A minibinder against a YopT-type peptidase domain

The binder covered a patch of strands, loops and helices, rich in aromatic side chains, on the peptidase C58 YopT-type domain-containing protein of Candidatus Hamiltonella defensa. All structures and changes in binding described here came from computation, not measurement.

Target: MLEKNDLTKIDCNQVKNNETHDKFVSRSIDLITLNKHKGENIYILFSSSSSKYKSGHAAAIMIENQQNKVKIIFSDPSHKLFIFDYPEYFEKWFRFACSNHFWYKNCDLFRIESHIKLKK

Starting binder: HSSRRRRTIIPIRIIMPDGTELEIEMIEETDPDEGTRTRLRLVRATGGSDIDLDDLDDLLPFF

Folding the sequences together gives this model.
Amino acid sequence: MLEKNDLTKIDCNQVKNNETHDKFVSRSIDLITLNKHKGENIYILFSSSSSKYKSGHAAAIMIENQQNKVKIIFSDPSHKLFIFDYPEYFEKWFRFACSNHFWYKNCDLFRIESHIKLKK
Amino acid sequence: HSSRRRRTIIPIRIIMPDGTELEIEMIEETDPDEGTRTRLRLVRATGGSDIDLDDLDDLLPFF
């Protein structure tokens, strides 16, 4: 739920798979991690779409930045939490998923909506 | 001791809806002549219910 009063939208970006797969994935990673240093907690509504299957899915990505250590948590639609102790681990996993996961390998559009939770 | 083959191990923790915690390694092996392969290995499962190690291999295409 990203509509609570203590979350502020930073940006919303879309990435289309209209050139190469590598560019699609790399641009998506860049946008997902773009704001990782802007606060202690970044919340991302990650939407994925496939024209092949005419459908979409939503996931949540949470970025925790504490004492210059950045952790990324990916919450998939089946409510599993994937925890990556470093951004580089998420990046490797995301590239693997986009090449091998039955859903993500068939996506041609990602929407990345980033929010920040401000301190009191 | 082999200097030609490289291995990168990416640890990933997964928390299942029932509270079971899985420690997974995504293992990337790069051979200069044969390229890069990726596989998953279950290191530990704690909490929740018992996890059959063979079940993880069945999940590889969904990872």

The 63-residue binder paired its first strand with a target strand, through backbone hydrogen bonds from R13 and I15 to target I83 and L81. Binder I10, I12 and M26 lay against target F84, Y89, K92, W93 and F96, while the binder's tail reached target H101. All mutations were in the binder, each set made in the best design so far, called the parent sequence.

Predicted affinity following M26Q, E28Q and F63Y turned out lower. Q26 only grazed target W93 and F96, and Q28 exchanged a salt bridge to target K92 for contact with F96. Y63 remained peripheral, so the lost packing and charge pairing seemed the likelier causes.

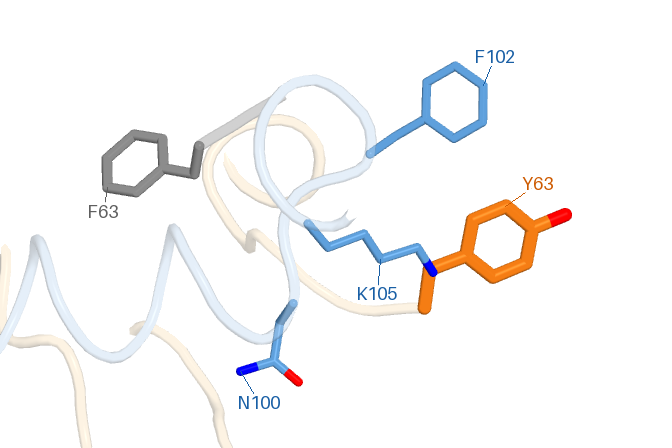
F63Y near target N100, F102 and K105, with the old side chain overlaid in gray, the new one orange and target residues blue. These views use one predicted model apiece and draw its polar contacts as dashes; the text goes by what most predictions agree on, which may be fewer bonds.

The next variant modeled carried I10E, L60Y and F63Y, and it appeared to impair binding severely. No reliable bound arrangement emerged. A carboxylate may have been unwelcome where I10 had rested on target Y89 and K92.

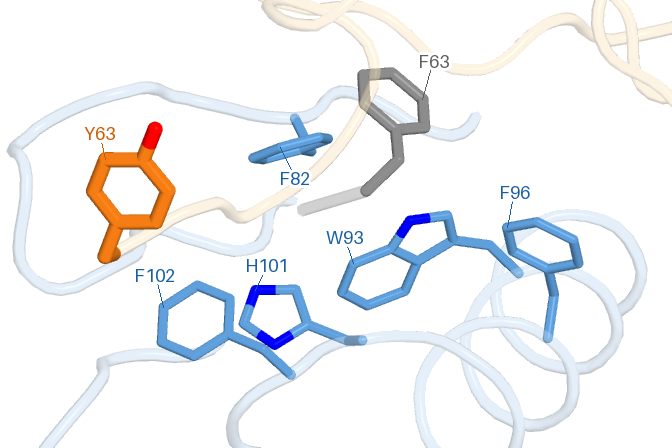
F63Y overlaid on the parent pose, near target F82, W93, F96 and H101.

The predicted interaction between the target and the I10L, M26E, F62Y variant suffered greatly. The binder could not be placed with confidence, perhaps because M26E brought charge against the rings of target W93 and F96.

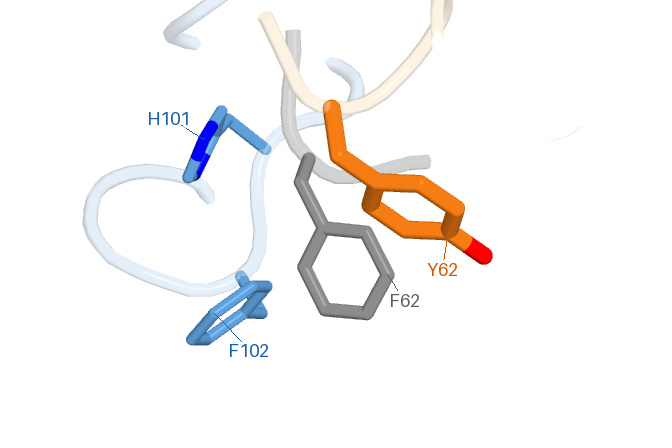
F62Y beside target H101 and F102.

After I12L, R13E and F63Y, computed affinity was lower. L12 still touched target F84 and W93, and Y63 gained a backbone hydrogen bond to target H101. E13 preserved strand pairing but lost the salt bridge to target D85, a plausible cost of reversing the charge.

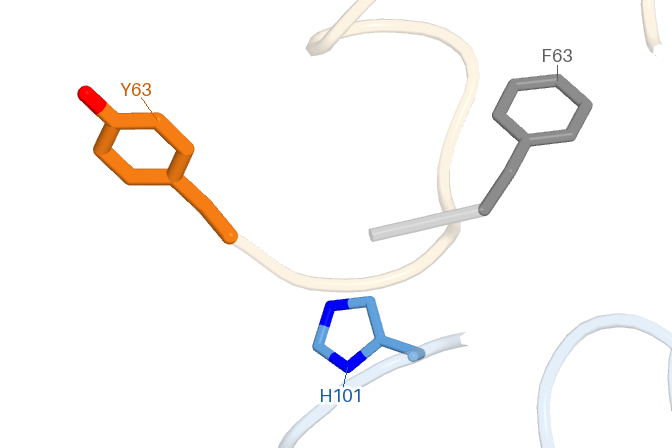
F63Y beside target H101, with the binders superimposed.

In the model, R13D, E28K and F63Q appeared to weaken binding sharply. No dependable complex was found. The charge reversals would have turned salt bridges with target D85 and K92 into repulsions, which may explain why.

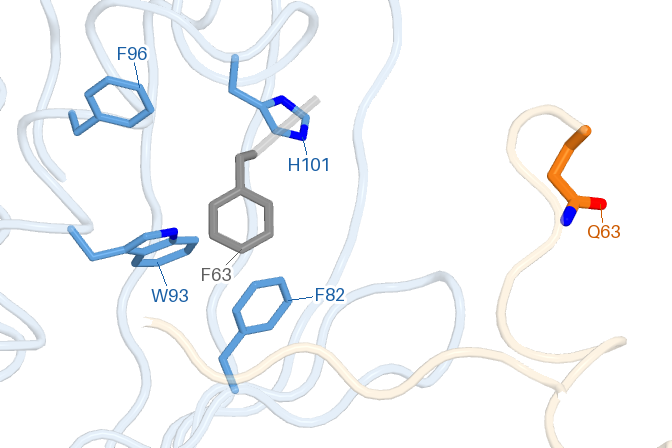
F63Q overlaid on the parent pose, near target F82, W93, F96 and H101.

With E29D, L60M and P61L, the predicted interaction benefited, and this variant became the parent sequence. M60 lay on target F96 as leucine had, while neither D29 nor L61 held a steady contact. These contacts did not explain the gain, though removing proline may have relaxed the end of the binder's helix.

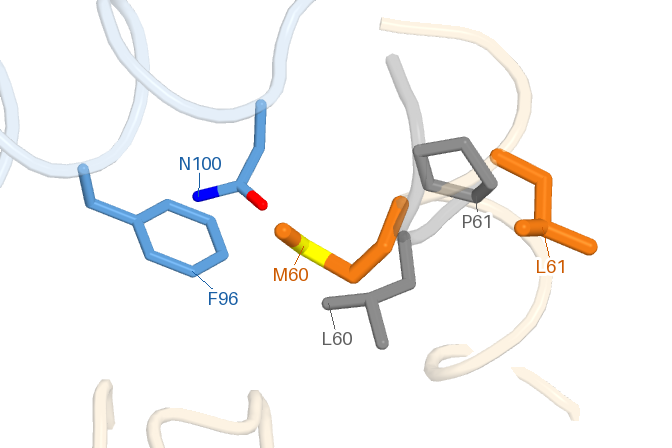
P61L and L60M near target F96 and N100.

Expected affinity following I12E, M26Y and F63I was far lower, with no trustworthy pose. I12 had nestled against target F84 and W93, where glutamate would probably have shed water without compensation.

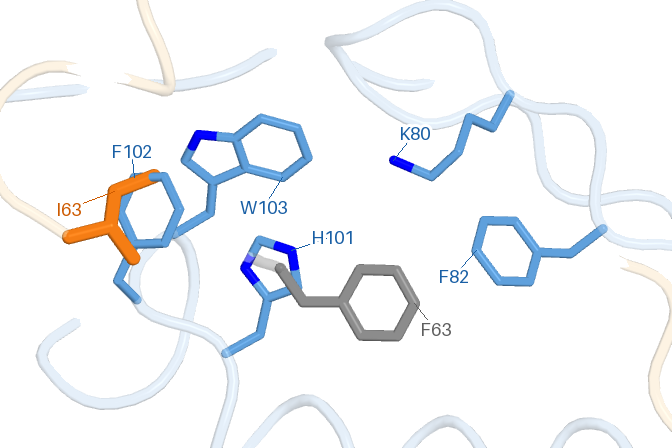
F63I overlaid on the parent pose, near target K80, F82, H101 and W103.

Modeling I10V, I12V and F63Y left binding about the same, and the parent sequence was retained. Both valines kept the isoleucines' partners, suggesting that smaller branched side chains could serve. Y63 moved from target F82 and H101 to P77 and Y104.

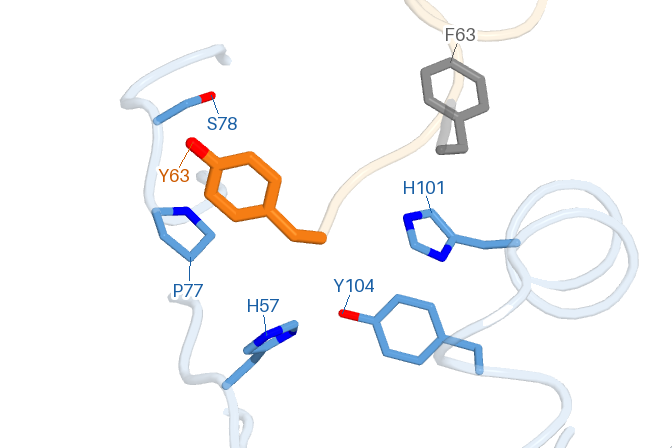
F63Y near target H57, P77, H101 and Y104, with the binders superimposed.

The modeled interaction with the P11N, I12Y, E28Y variant deteriorated badly, and its placement was uncertain. Tyrosine may have crowded the site beside target F84 and W93, and the acidic partner of target K92 was gone.

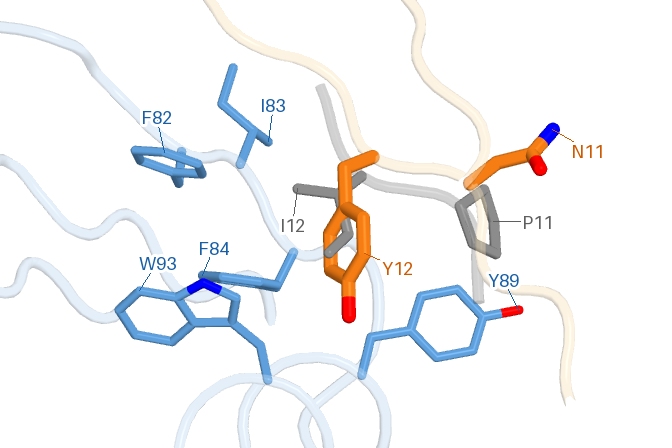
I12Y and P11N near target F82, F84, Y89 and W93.

Following M16Q, P17Q and E28Y, predicted affinity fell steeply. Q17 gained a hydrogen bond to the backbone of target S78, but Q16 only brushed target K80. Y28 settled on target F96 without a salt bridge to K92, and binder I12 lost target W93. The losses apparently outweighed the new contacts.

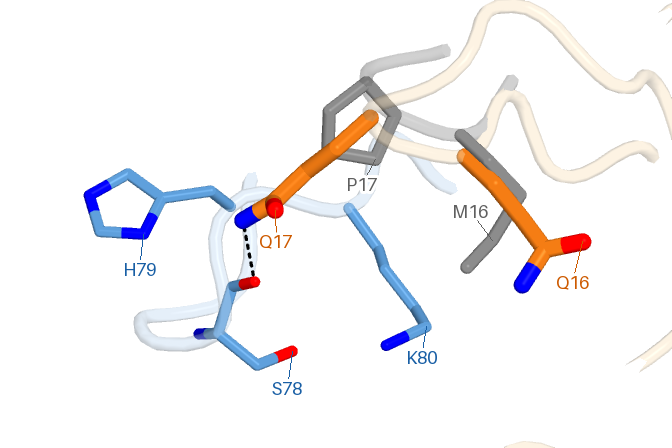
P17Q and M16Q near target S78, H79 and K80, with the binders superimposed.

When modeled, P11K, I15V and L22E appeared to impair binding. K11 scarcely reached target Y89, on which proline had rested. V15 kept its backbone bond to target L81 but packed there instead of on I83, and E22 made no lasting contact. The binder shifted, possibly because its strand was less well supported.

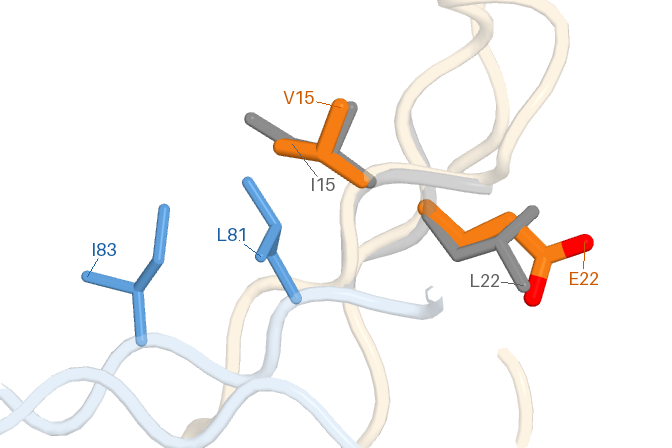
I15V and L22E, with target L81 and I83.

The computed interaction with the M16L, A45Q, L53D variant benefited greatly, making it the new parent sequence. L16 lay on target K80 as methionine had, and positions 45 and 53 still had no steady target contact. Farther along, however, L61 now packed against target F96 and N100 and formed a backbone hydrogen bond with F102. Binder F63 sat among target H57, D76, P77, H101, W103 and Y104. The mutations may have reseated the helix and tail indirectly, although none could be credited alone.

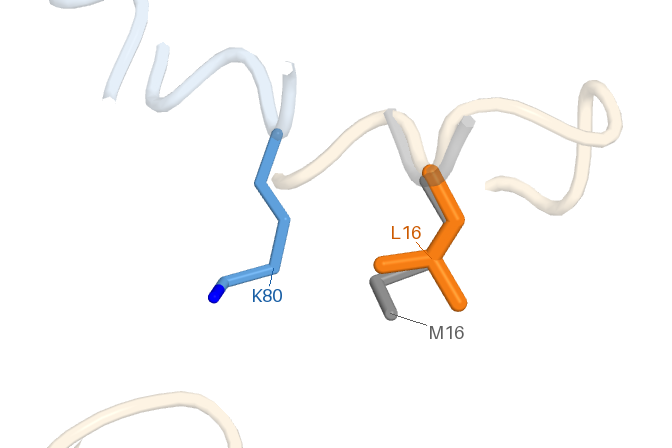
M16L beside target K80.

Predicted affinity after P11E, L61E and F63M turned out much lower. E11 approached the like charge of target D85, E61 traded leucine's contacts for target H101, and M63 retained only target H57. Both repulsion and a loosened tail probably contributed.

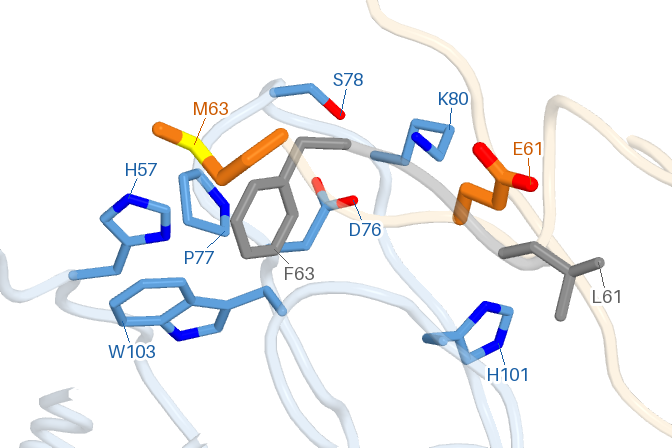
F63M and L61E near target H57, D76, P77, H101 and W103.

The model of I14L, L59Q and L61S indicated greatly impaired binding. L14 still met target F82, but Q59 barely reached target K80, and S61 lost the hold on target F96, N100 and F102. Binder F62 found new partners, yet these apparently could not offset replacing two leucines with polar residues.

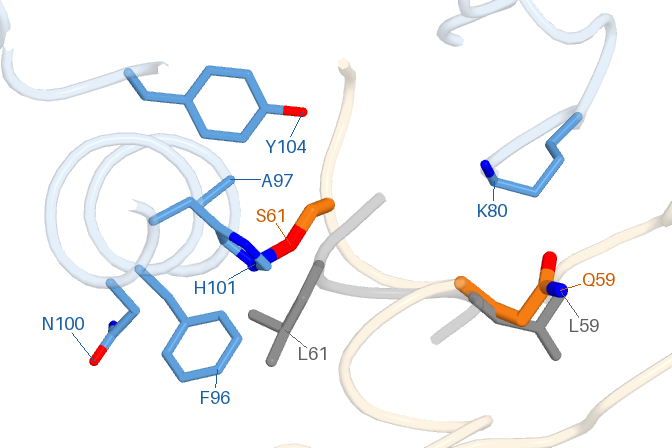
L61S and L59Q near target K80, F96, N100 and H101.

For the I10V, D53L, D57E variant, the predicted interaction suffered heavily. V10 kept its contacts with target Y89 and K92, and positions 53 and 57 had no steady partners before or after. Binder F62 lost a backbone hydrogen bond to target K80, but the contacts otherwise explained little. Since I10V had been tolerated in an earlier combination, an indirect effect of the helix mutations seemed plausible.

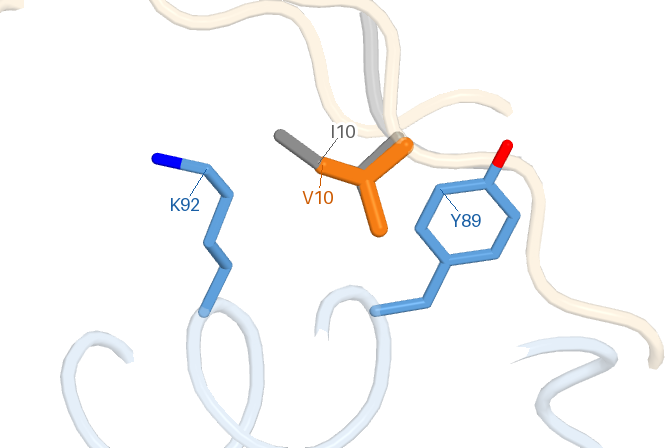
I10V beside target Y89 and K92.

Computed affinity following R13N, L16V and E28N was far lower. V16 still touched target K80, but N13 kept only its backbone bond to target I83, and N28 lost the salt bridge to target K92. The binder shifted and L61 left target F96 and N100, suggesting that the strands helped to position the helix.

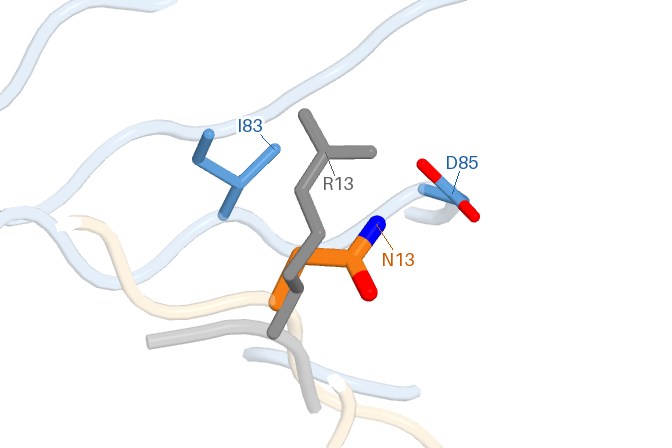
R13N near target I83 and D85.

Modeled together, R13F, I15M and F63H appeared to weaken binding greatly. Strand pairing survived, but neither F13 nor M15 packed against target I83. H63 gave up phenylalanine's broad packing for a backbone hydrogen bond to target H57, perhaps because the smaller, more polar ring suited that site poorly.

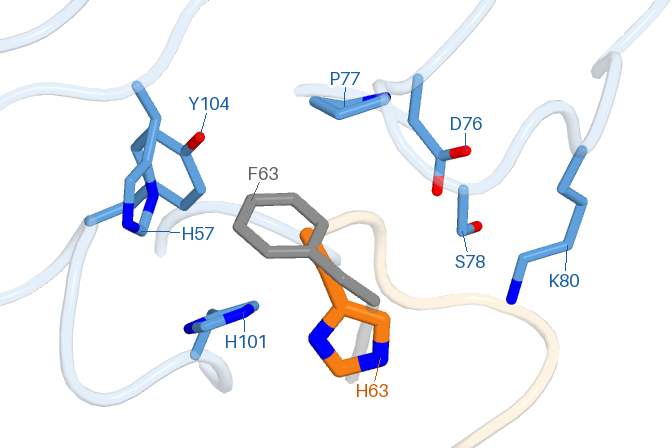
F63H near target H57, D76, P77, H101 and Y104.

The best design overall carried M16L, E29D, A45Q, L53D, L60M and P61L. It was predicted to bind far better than the starting binder, with a confidently modeled interface.

Final binder: HSSRRRRTIIPIRIILPDGTELEIEMIEDTDPDEGTRTRLRLVRQTGGSDIDDDDLDDLMLFF

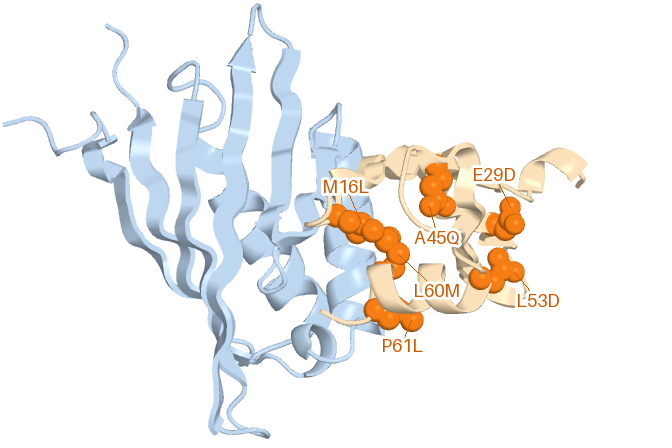
The final complex, with the target pale blue, the binder pale orange and side chains that differ from the start as orange spheres.

The predictions favored a binder strand paired with target L81 and I83, with aliphatic side chains at binder positions 10, 12, 14 and 16, proline at 11, and R13 and I15 covering target I83. On the neighboring strand, they favored nonpolar M26 against target W93 and F96 and acidic E28 opposite target K92. Toward the binder's end, they favored leucines at 59 and 61 and phenylalanines at 62 and 63, along with a helix containing D53, although that residue made no steady contact.

Because mutations always came in groups, these preferences remained inferences. The predictions disfavored variants that put charged or small polar residues on the target's aromatic surface, placed acids near target D85, removed the partner of target K92, or replaced binder F63 once it was seated beside target W103 and Y104.